# A minibinder on the face of a HEAT repeat protein

Let's begin with the surface the binder covers. Our target is a HEAT repeat protein from Actinomycetes, possibly one domain of a longer chain. The site spans several helices and neighbouring loops, where aromatic rings sit among positively charged side chains. Against it lies the third helix of a 90-residue minibinder. Every structure and binding effect we discuss is predicted by computation, not measured in a laboratory.

Here is the target: MTPSSPTAPPAGAHPRVLLAAAAAAFGEDAVVDWCCRLVGERERPDDPDLRWLGGSEDWPGYWCRVWGCRGLLYVWPPGEAGRGRTVDVVGQALRDEHWRVREMGLKVARARVLADLTGTVARLREDPNARVRAAAERALVALAAVDGPAD

Here is the starting binder: GLTLDELEARAAALDPEVVKKYKKNLKKQVKEYKKEEKEIKKKYKKSKGSKEGRKEKRRALKVLAIDMVNDLTELGWDYMMMLAEVAALP

In silico complex, binder last:
Amino acid sequence: MTPSSPTAPPAGAHPRVLLAAAAAAFGEDAVVDWCCRLVGERERPDDPDLRWLGGSEDWPGYWCRVWGCRGLLYVWPPGEAGRGRTVDVVGQALRDEHWRVREMGLKVARARVLADLTGTVARLREDPNARVRAAAERALVALAAVDGPAD
Amino acid sequence: GLTLDELEARAAALDPEVVKKYKKNLKKQVKEYKKEEKEIKKKYKKSKGSKEGRKEKRRALKVLAIDMVNDLTELGWDYMMMLAEVAALP
Repeated sequence: MTPSSPTAPPAGAHPRVLLAAAAAAFGEDAVVDWCCRLVGERERPDDPDLRWLGGSEDWPGYWCRVWGCRGLLYVWPPGEAGRGRTVDVVGQALRDEHWRVREMGLKVARARVLADLTGTVARLREDPNARVRAAAERALVALAAVDGPAD
Repeated sequence: GLTLDELEARAAALDPEVVKKYKKNLKKQVKEYKKEEKEIKKKYKKSKGSKEGRKEKRRALKVLAIDMVNDLTELGWDYMMMLAEVAALP
């Protein structure tokens, strides 16, 4: 495909590079908001090309939710006010109908050490999908390293 | 930087299973795609006689193709990250 847009990043770059470029181009807070809206399927007509997130426009369904969730590995709100919303969105991903979205949510919960989601992560140890079960176990290891309150 | 061959050689020197694991995972993904494609075609073998059946078969094959492309892309990015971590070592 001929590169036709001066605003699109090169195809094939790793998502870390793509999300950094998106944050520079649109502002990190705007990219965080965009990622969260993709998990909730609240796309807007003026949203950037999904290629900025390592996705594509040819299959927006559950892959859009995966890419929005994956973006939260590389962008995150700097303040506590935005953190509550992103934690809720990851929780939504952990309850997604599609196993690929649940798996990605577990990767984010692990990487960000989202202790508030420990109960939901623990339930995913019984997920019907083997990759989700494995991701849940890895996330629990990371969450267990945080000395959280007893429940 | 290092060429792809040099990165792979350094990665194999540190953990010989890393490169082999990637190539094994790639072959496994391709094999699973071919298996699932065959199962879809078998399930909808009678679809030529029904408009709804043909539409459902096309959708299932499209979803499979997109899943495969995206799964392989994710696998490739995991591999790139592993090689980049190796390249950062002295």

At the outset, binder Ile66 rests on target Trp59, and binder Asn70 on target Trp63. The binder's Asp67 and Asp71 pair with target Arg100, and its Glu74 with target Arg70. Further along, binder Trp77 and Met81 meet the region around target His14.

All replacements are in the binder. We compare each variant with the parent, meaning the best design so far.

## Helix 3 and the target's aromatic patch

We start with p.Val63Ser, which is expected to hurt binding. Binder Val63 only grazes target Tyr62, yet with serine the complex has no dependable predicted arrangement. A small nonpolar group may suit this aromatic neighbourhood better than a hydroxyl does. We keep valine.

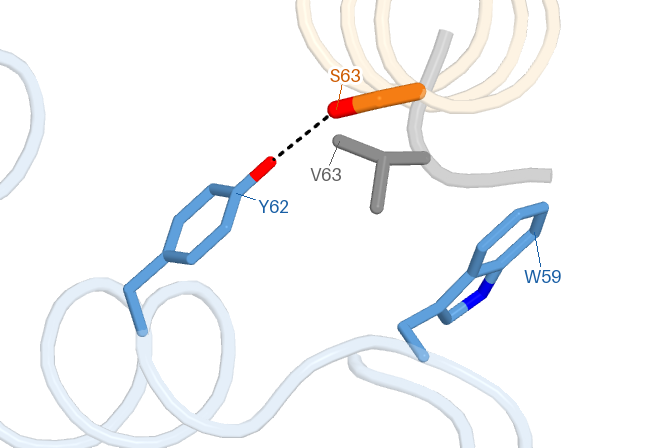
Binder p.Val63Ser near target Trp59 and Tyr62, with the old side chain in gray, the new one in orange and target residues in blue. In every panel, a dashed line is a polar contact in that particular model; the discussion ignores those that don't recur across predictions.

Next comes p.Met82Asp, and it is expected to help. Neither methionine nor aspartate at this helix 3 position keeps a steady contact with the target, so direct contacts don't explain the gain. This variant becomes the parent.

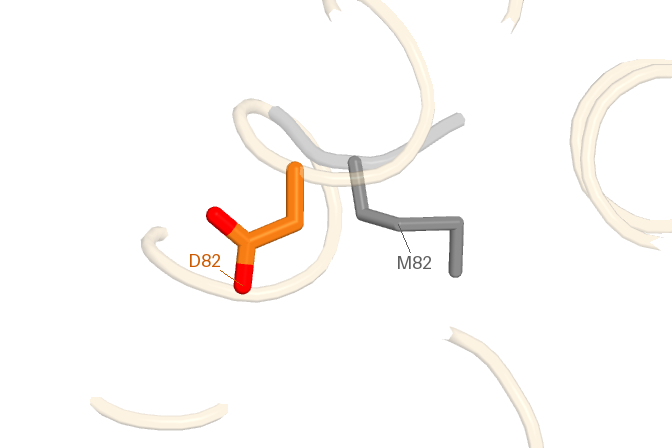
Binder p.Met82Asp, with no target residue near enough to draw.

With p.Asp67Trp/p.Asp71Trp/p.Met81His, the change is expected to hurt badly. In the parent, both aspartates form salt bridges with target Arg100, Asp67 also hydrogen-bonds to target Tyr62 and Trp63, and Met81 leans on target His14. The variant cannot be placed with confidence. Trading two small acids for bulky, uncharged rings is a plausible cause, though we can't separate it from the histidine. The parent stays.

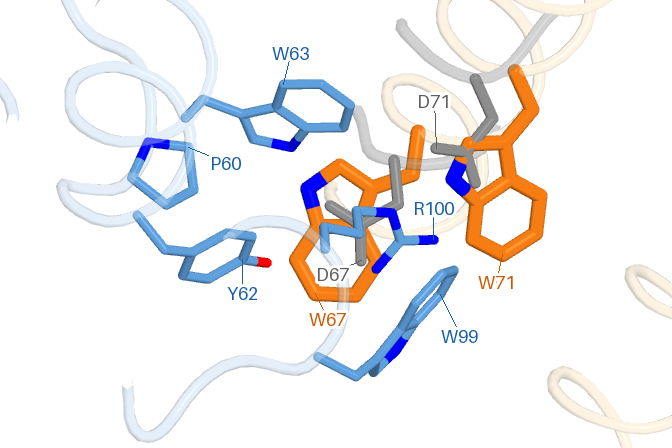
Binder p.Asp67Trp/p.Asp71Trp, laid onto the parent's pose, near target Tyr62, Trp63 and Arg100.

The pair p.Gln29Asp/p.Ile66Tyr is expected to hurt. On helix 2, binder Gln29 brushes target Arg131, whereas aspartate finds no lasting partner. Tyr66 keeps isoleucine's packing against target Trp59 and Pro60 and adds a hydrogen bond to the backbone of target Asp58. But binder Asp67 stops packing against target Tyr62, and binder Trp77 leaves target Gly54. A new hydrogen bond, it seems, need not make up for losses elsewhere. We take neither replacement.

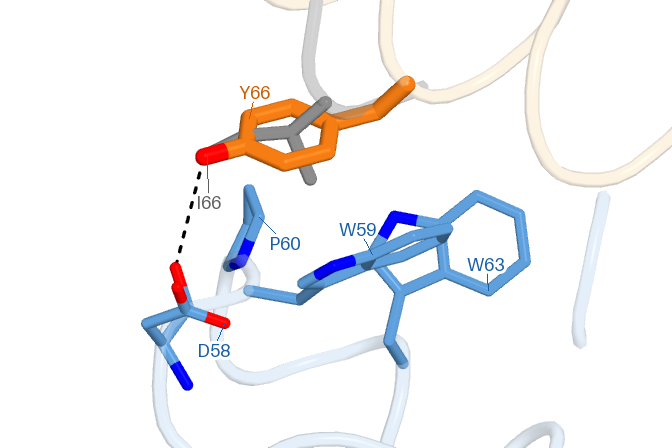
Binder p.Ile66Tyr among target Asp58, Trp59, Pro60 and Trp63.

For p.Asp67Tyr/p.Asn70Lys, the answer is that it is expected to hurt severely. No reliable binding mode emerges. Tyrosine cannot supply Asp67's salt bridge to target Arg100, and lysine puts a positive charge where Asn70 sat against target Trp63, on an already basic surface. Either could be responsible, and both are dropped.

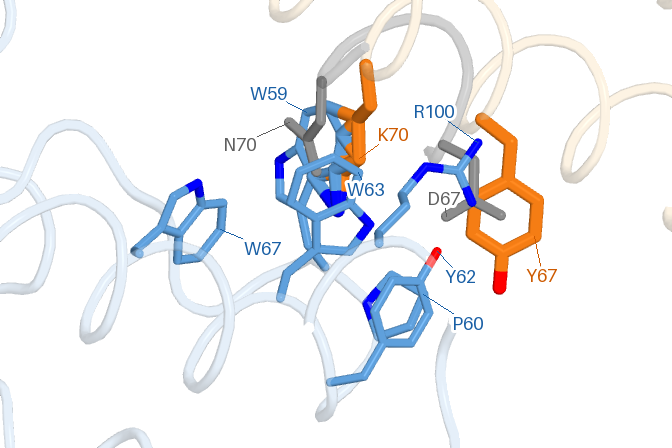
Binder p.Asp67Tyr/p.Asn70Lys beside target Tyr62, Trp63, Trp67 and Arg100.

## Around the target's Arg70, Arg100 and Lys107

Now take p.Glu74Asp/p.Asp78Gly, which is expected to hurt a great deal. The shorter Asp74 keeps the salt bridge to target Arg70, but packs against target Met104 instead of that arginine. Gly78 gives up aspartate's salt bridge to target Lys107. Binder Asp67 and Trp77 again lose their packing with target Tyr62 and Gly54, respectively. The missing charge pair may matter, as may glycine's tendency to loosen a helix. The parent stands.

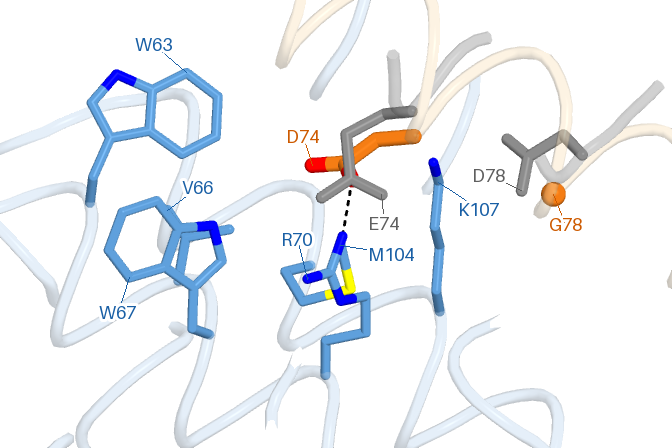
Binder p.Glu74Asp/p.Asp78Gly facing target Arg70, Met104 and Lys107.

On its own, p.Val63Glu is expected to hurt. Valine's light touch on target Tyr62 disappears, and glutamate makes no consistent contact in return. Together with the serine result, this suggests that binder position 63 prefers a nonpolar side chain. Valine remains.

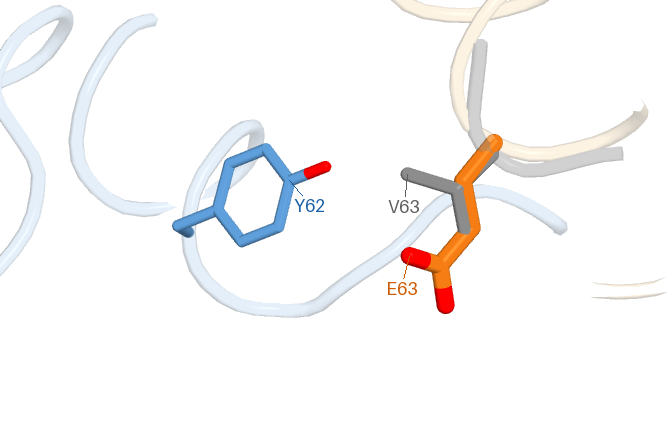
Binder p.Val63Glu next to target Tyr62.

What about p.Asn70Arg/p.Asp71Glu/p.Trp77Val? It is expected to hurt greatly. In the parent, Asn70 and Asp71 both lie against target Trp63, with Asp71 also bridging to target Arg100. Binder Trp77 spreads across target His14, Pro15, Gly54 and Arg70. The variant's placement is uncertain. Valine probably cannot cover what that broad ring covers, but the added positive charge and the longer acid are suspects too. None is retained.

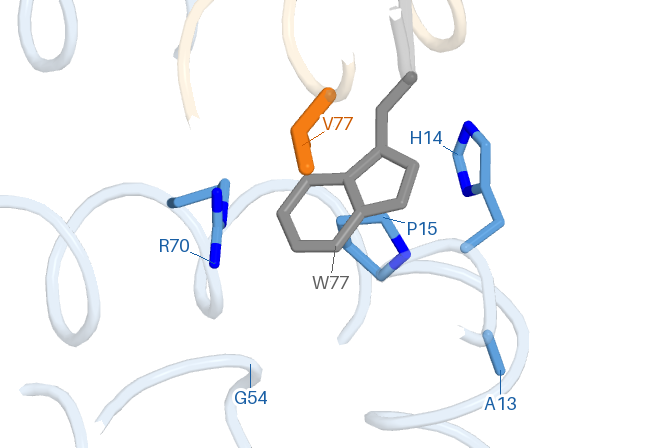
Binder p.Trp77Val near target His14, Pro15, Gly54 and Arg70.

The combination p.Asp67Phe/p.Asn70Leu/p.Trp77Glu is also expected to hurt badly, and yields no trustworthy complex. Phenylalanine lacks Asp67's charge and hydrogen-bonding groups, leucine removes the amide beside target Trp63, and glutamate takes away the ring by target His14 and Pro15. These changes can't be weighed separately, and we stay with the parent.

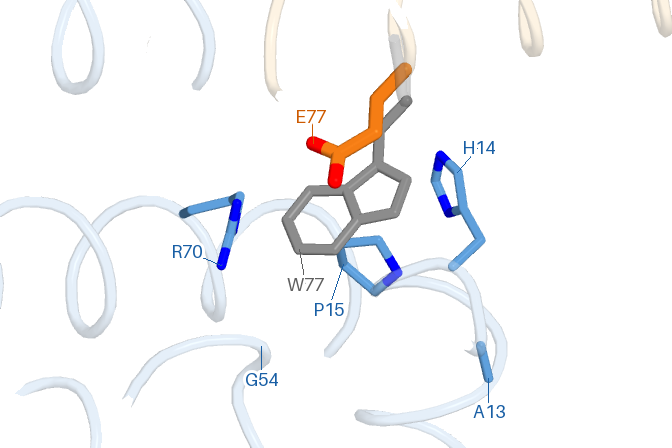
Binder p.Trp77Glu, superposed on the parent's pose, near target His14, Pro15, Gly54 and Arg70.

The single replacement p.Asp67Val is expected to hurt severely. Valine can neither pair with target Arg100 nor hydrogen-bond through its side chain to target Tyr62 and Trp63, and the prediction no longer settles on a credible fit. Here position 67 is isolated. Since even a compact substitute fares poorly, the likely need is for aspartate's polar chemistry, which also fits the tryptophan, tyrosine and phenylalanine variants. Asp67 stays.

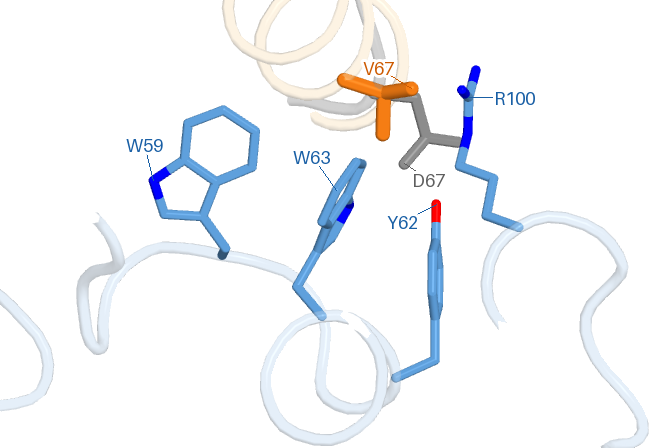
Binder p.Asp67Val beside target Tyr62, Trp63 and Arg100.

## The flanks and centre of helix 3

We turn to p.Glu37Lys/p.Val69Gln/p.Gly76Ala, which is expected to help. Position 37, on helix 2, and position 76 have no steady target contact before or after. Gln69 just reaches target Trp59, where valine had no regular partner. Elsewhere, binder Glu74 gains packing against target Trp63, and binder Met80 against target His14. Alanine may steady the helix better than glycine, but no single replacement can take the credit. All three enter the parent.

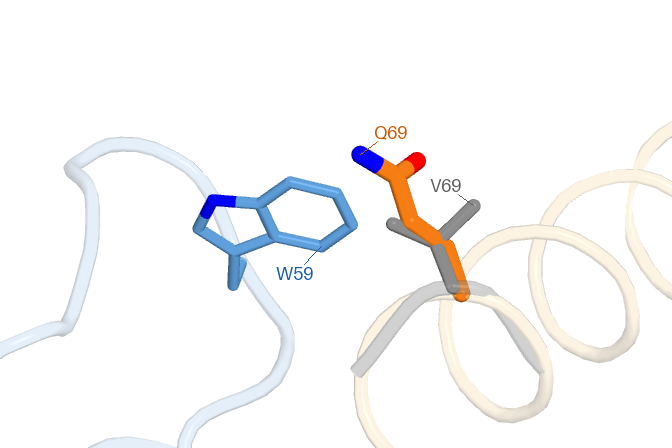
Binder p.Val69Gln near target Trp59.

Then comes p.Glu74Ile/p.Ala84Glu, and this too is expected to help. Glu74 lay against target Trp63 and Arg70, with a salt bridge to the latter. Isoleucine gives up the bridge, keeps the packing, and extends it to target Trp67 and Met104. Where Ala84 had no stable contact, glutamate pairs with target Arg16. Binder Arg59 and Lys62 also settle onto target Trp59, and binder Val63 onto target Pro60. A plausible reading is that a nonpolar group now fills a largely hydrophobic patch while an acid meets a charge at the edge, though their shares are unknown. Both are carried forward.

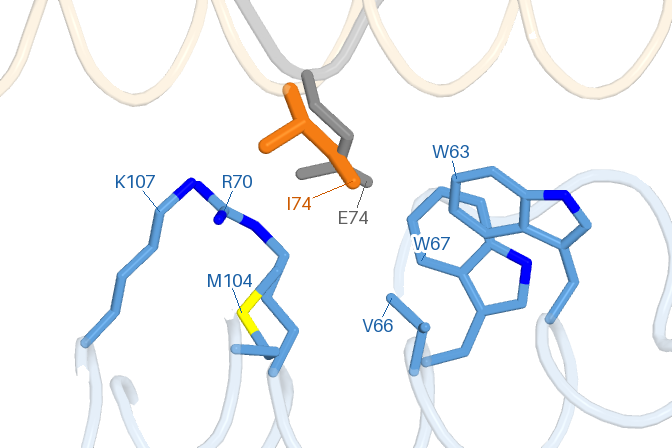
Binder p.Glu74Ile among target Trp63, Trp67, Arg70 and Met104.

As for p.Gln29Tyr/p.Asp71Gln/p.Ile74Gly, it is expected to hurt a great deal. The binder adopts a different pose. Tyr29 loses the faint contact with target Arg131, and Gln71 retains neither the bridge to target Arg100 nor the packing on target Trp63. Gly74 hydrogen-bonds to target Arg100 through its backbone, but has no side chain to cover isoleucine's patch. Removing charge and packing together may be what lets the helix shift. We return to the parent.

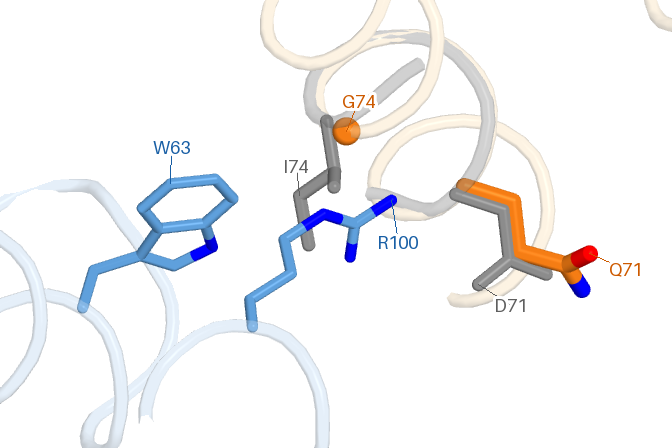
Binder p.Asp71Gln/p.Ile74Gly near target Trp63 and Arg100, with the parent binder laid onto the new pose.

## From the target's His14 to its Trp59

Consider p.Trp77Thr/p.Asp78Arg, which is expected to hurt badly. In the parent, Trp77 nestles against target His14, Pro15, Gly54, Trp67 and Arg70, and its backbone hydrogen-bonds to His14. Asp78 forms salt bridges with target Arg70 and Lys107. No convincing pose survives the change. Threonine offers far less surface, and arginine would face like charges, so both may contribute. Neither is kept.

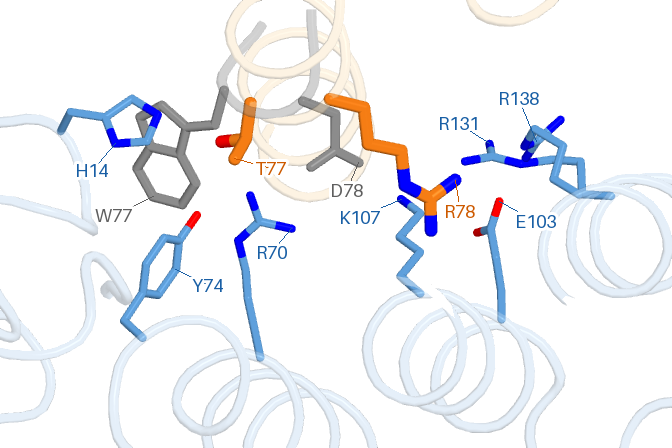
Binder p.Trp77Thr/p.Asp78Arg, placed on the parent's pose, near target His14, Arg70 and Lys107.

Despite two fairly conservative changes, p.Ile66Asp/p.Asp71Asn/p.Ile74Val is expected to hurt greatly. Aspartate puts an acid where Ile66 lay against target Glu57 and Trp59. Asparagine removes the charge facing target Arg100, and valine shortens the side chain reaching target Trp63, Trp67 and Met104. The binder's position becomes too uncertain to tell which matters most. The parent is unchanged.

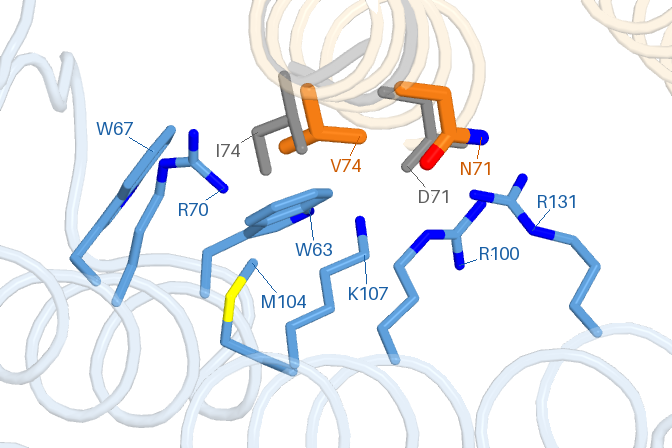
Binder p.Asp71Asn/p.Ile74Val, overlaid on the parent's pose, near target Trp63, Trp67, Arg100 and Met104.

With p.Arg59Glu/p.Ile66Ala/p.Met81Arg, the change is expected to hurt severely. Glu59 loses arginine's contact with target Trp59. Ala66 still touches that ring, but no longer target Glu57. Arg81 trades methionine's packing against target His14 and Tyr74 for Leu73, and brings its charge close to target Arg110. Binder Asp71 gains packing on target Arg100, but binder Ile74 and Trp77 lose theirs with target Arg70 and Gly54, respectively. Thinner packing and charge repulsion could both be at work, and we keep the parent.

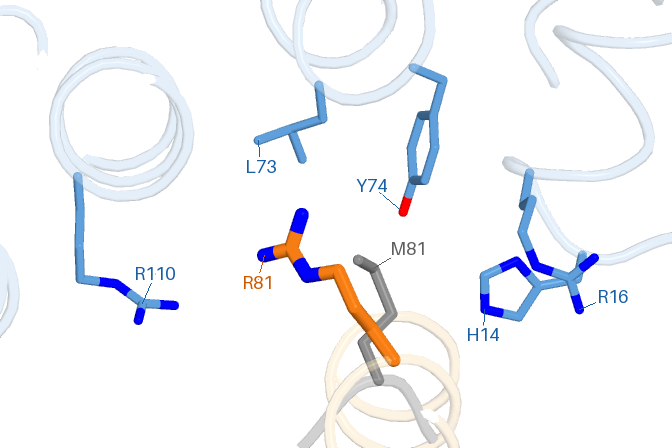
Binder p.Met81Arg among target His14, Leu73, Tyr74 and Arg110.

## The whole interface

The best design overall carries p.Glu37Lys/p.Val69Gln/p.Glu74Ile/p.Gly76Ala/p.Met82Asp/p.Ala84Glu. It is predicted to bind far better than the starting design, and its interface is modelled with confidence.

Here is its sequence: GLTLDELEARAAALDPEVVKKYKKNLKKQVKEYKKEKKEIKKKYKKSKGSKEGRKEKRRALKVLAIDMQNDLTILAWDYMMDLEEVAALP

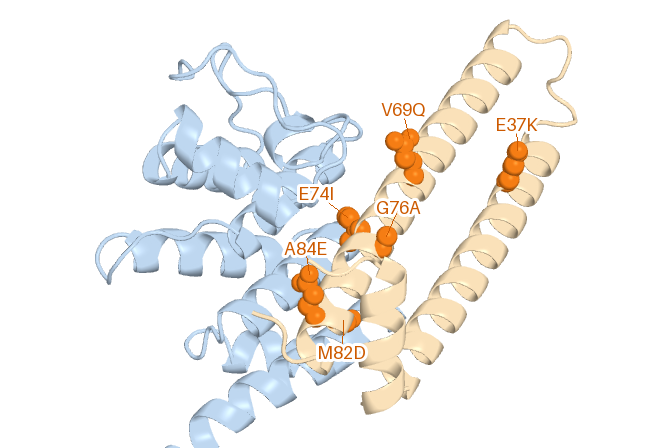
The final complex, with the target in pale blue, the binder in pale orange and side chains that differ from the start as orange spheres.

So what does this target want? The predictions favor one long helix with acids facing the target's basic residues and nonpolar groups on its rings. The clearest case is binder Asp67, which ties together target Tyr62, Trp63 and Arg100. They also favor binder Asp71 at target Arg100, Asp78 at target Arg70 and Lys107, and Glu84 at target Arg16, although these were only changed in combination.

For packing, the predictions favor binder Val63 and Ile66 by target Trp59, with the long side chains of Arg59 and Lys62 alongside. In the centre, they favor the small, neutral binder Asn70 against target Trp63 and Trp67, and the hydrophobic Ile74 reaching those rings and target Met104. Near target His14, they favor the broad ring of binder Trp77, followed by Met80 and Met81. Of these, only Val63 was tested alone.

What they disfavor most directly is a nonpolar residue at binder position 67 or a polar one at 63. The combined variants also caution against neutralizing 71, shrinking 66, 74 or 77, placing glycine on the contact face, and adding positive charge at 70, 78 or 81, across from a surface that already carries plenty.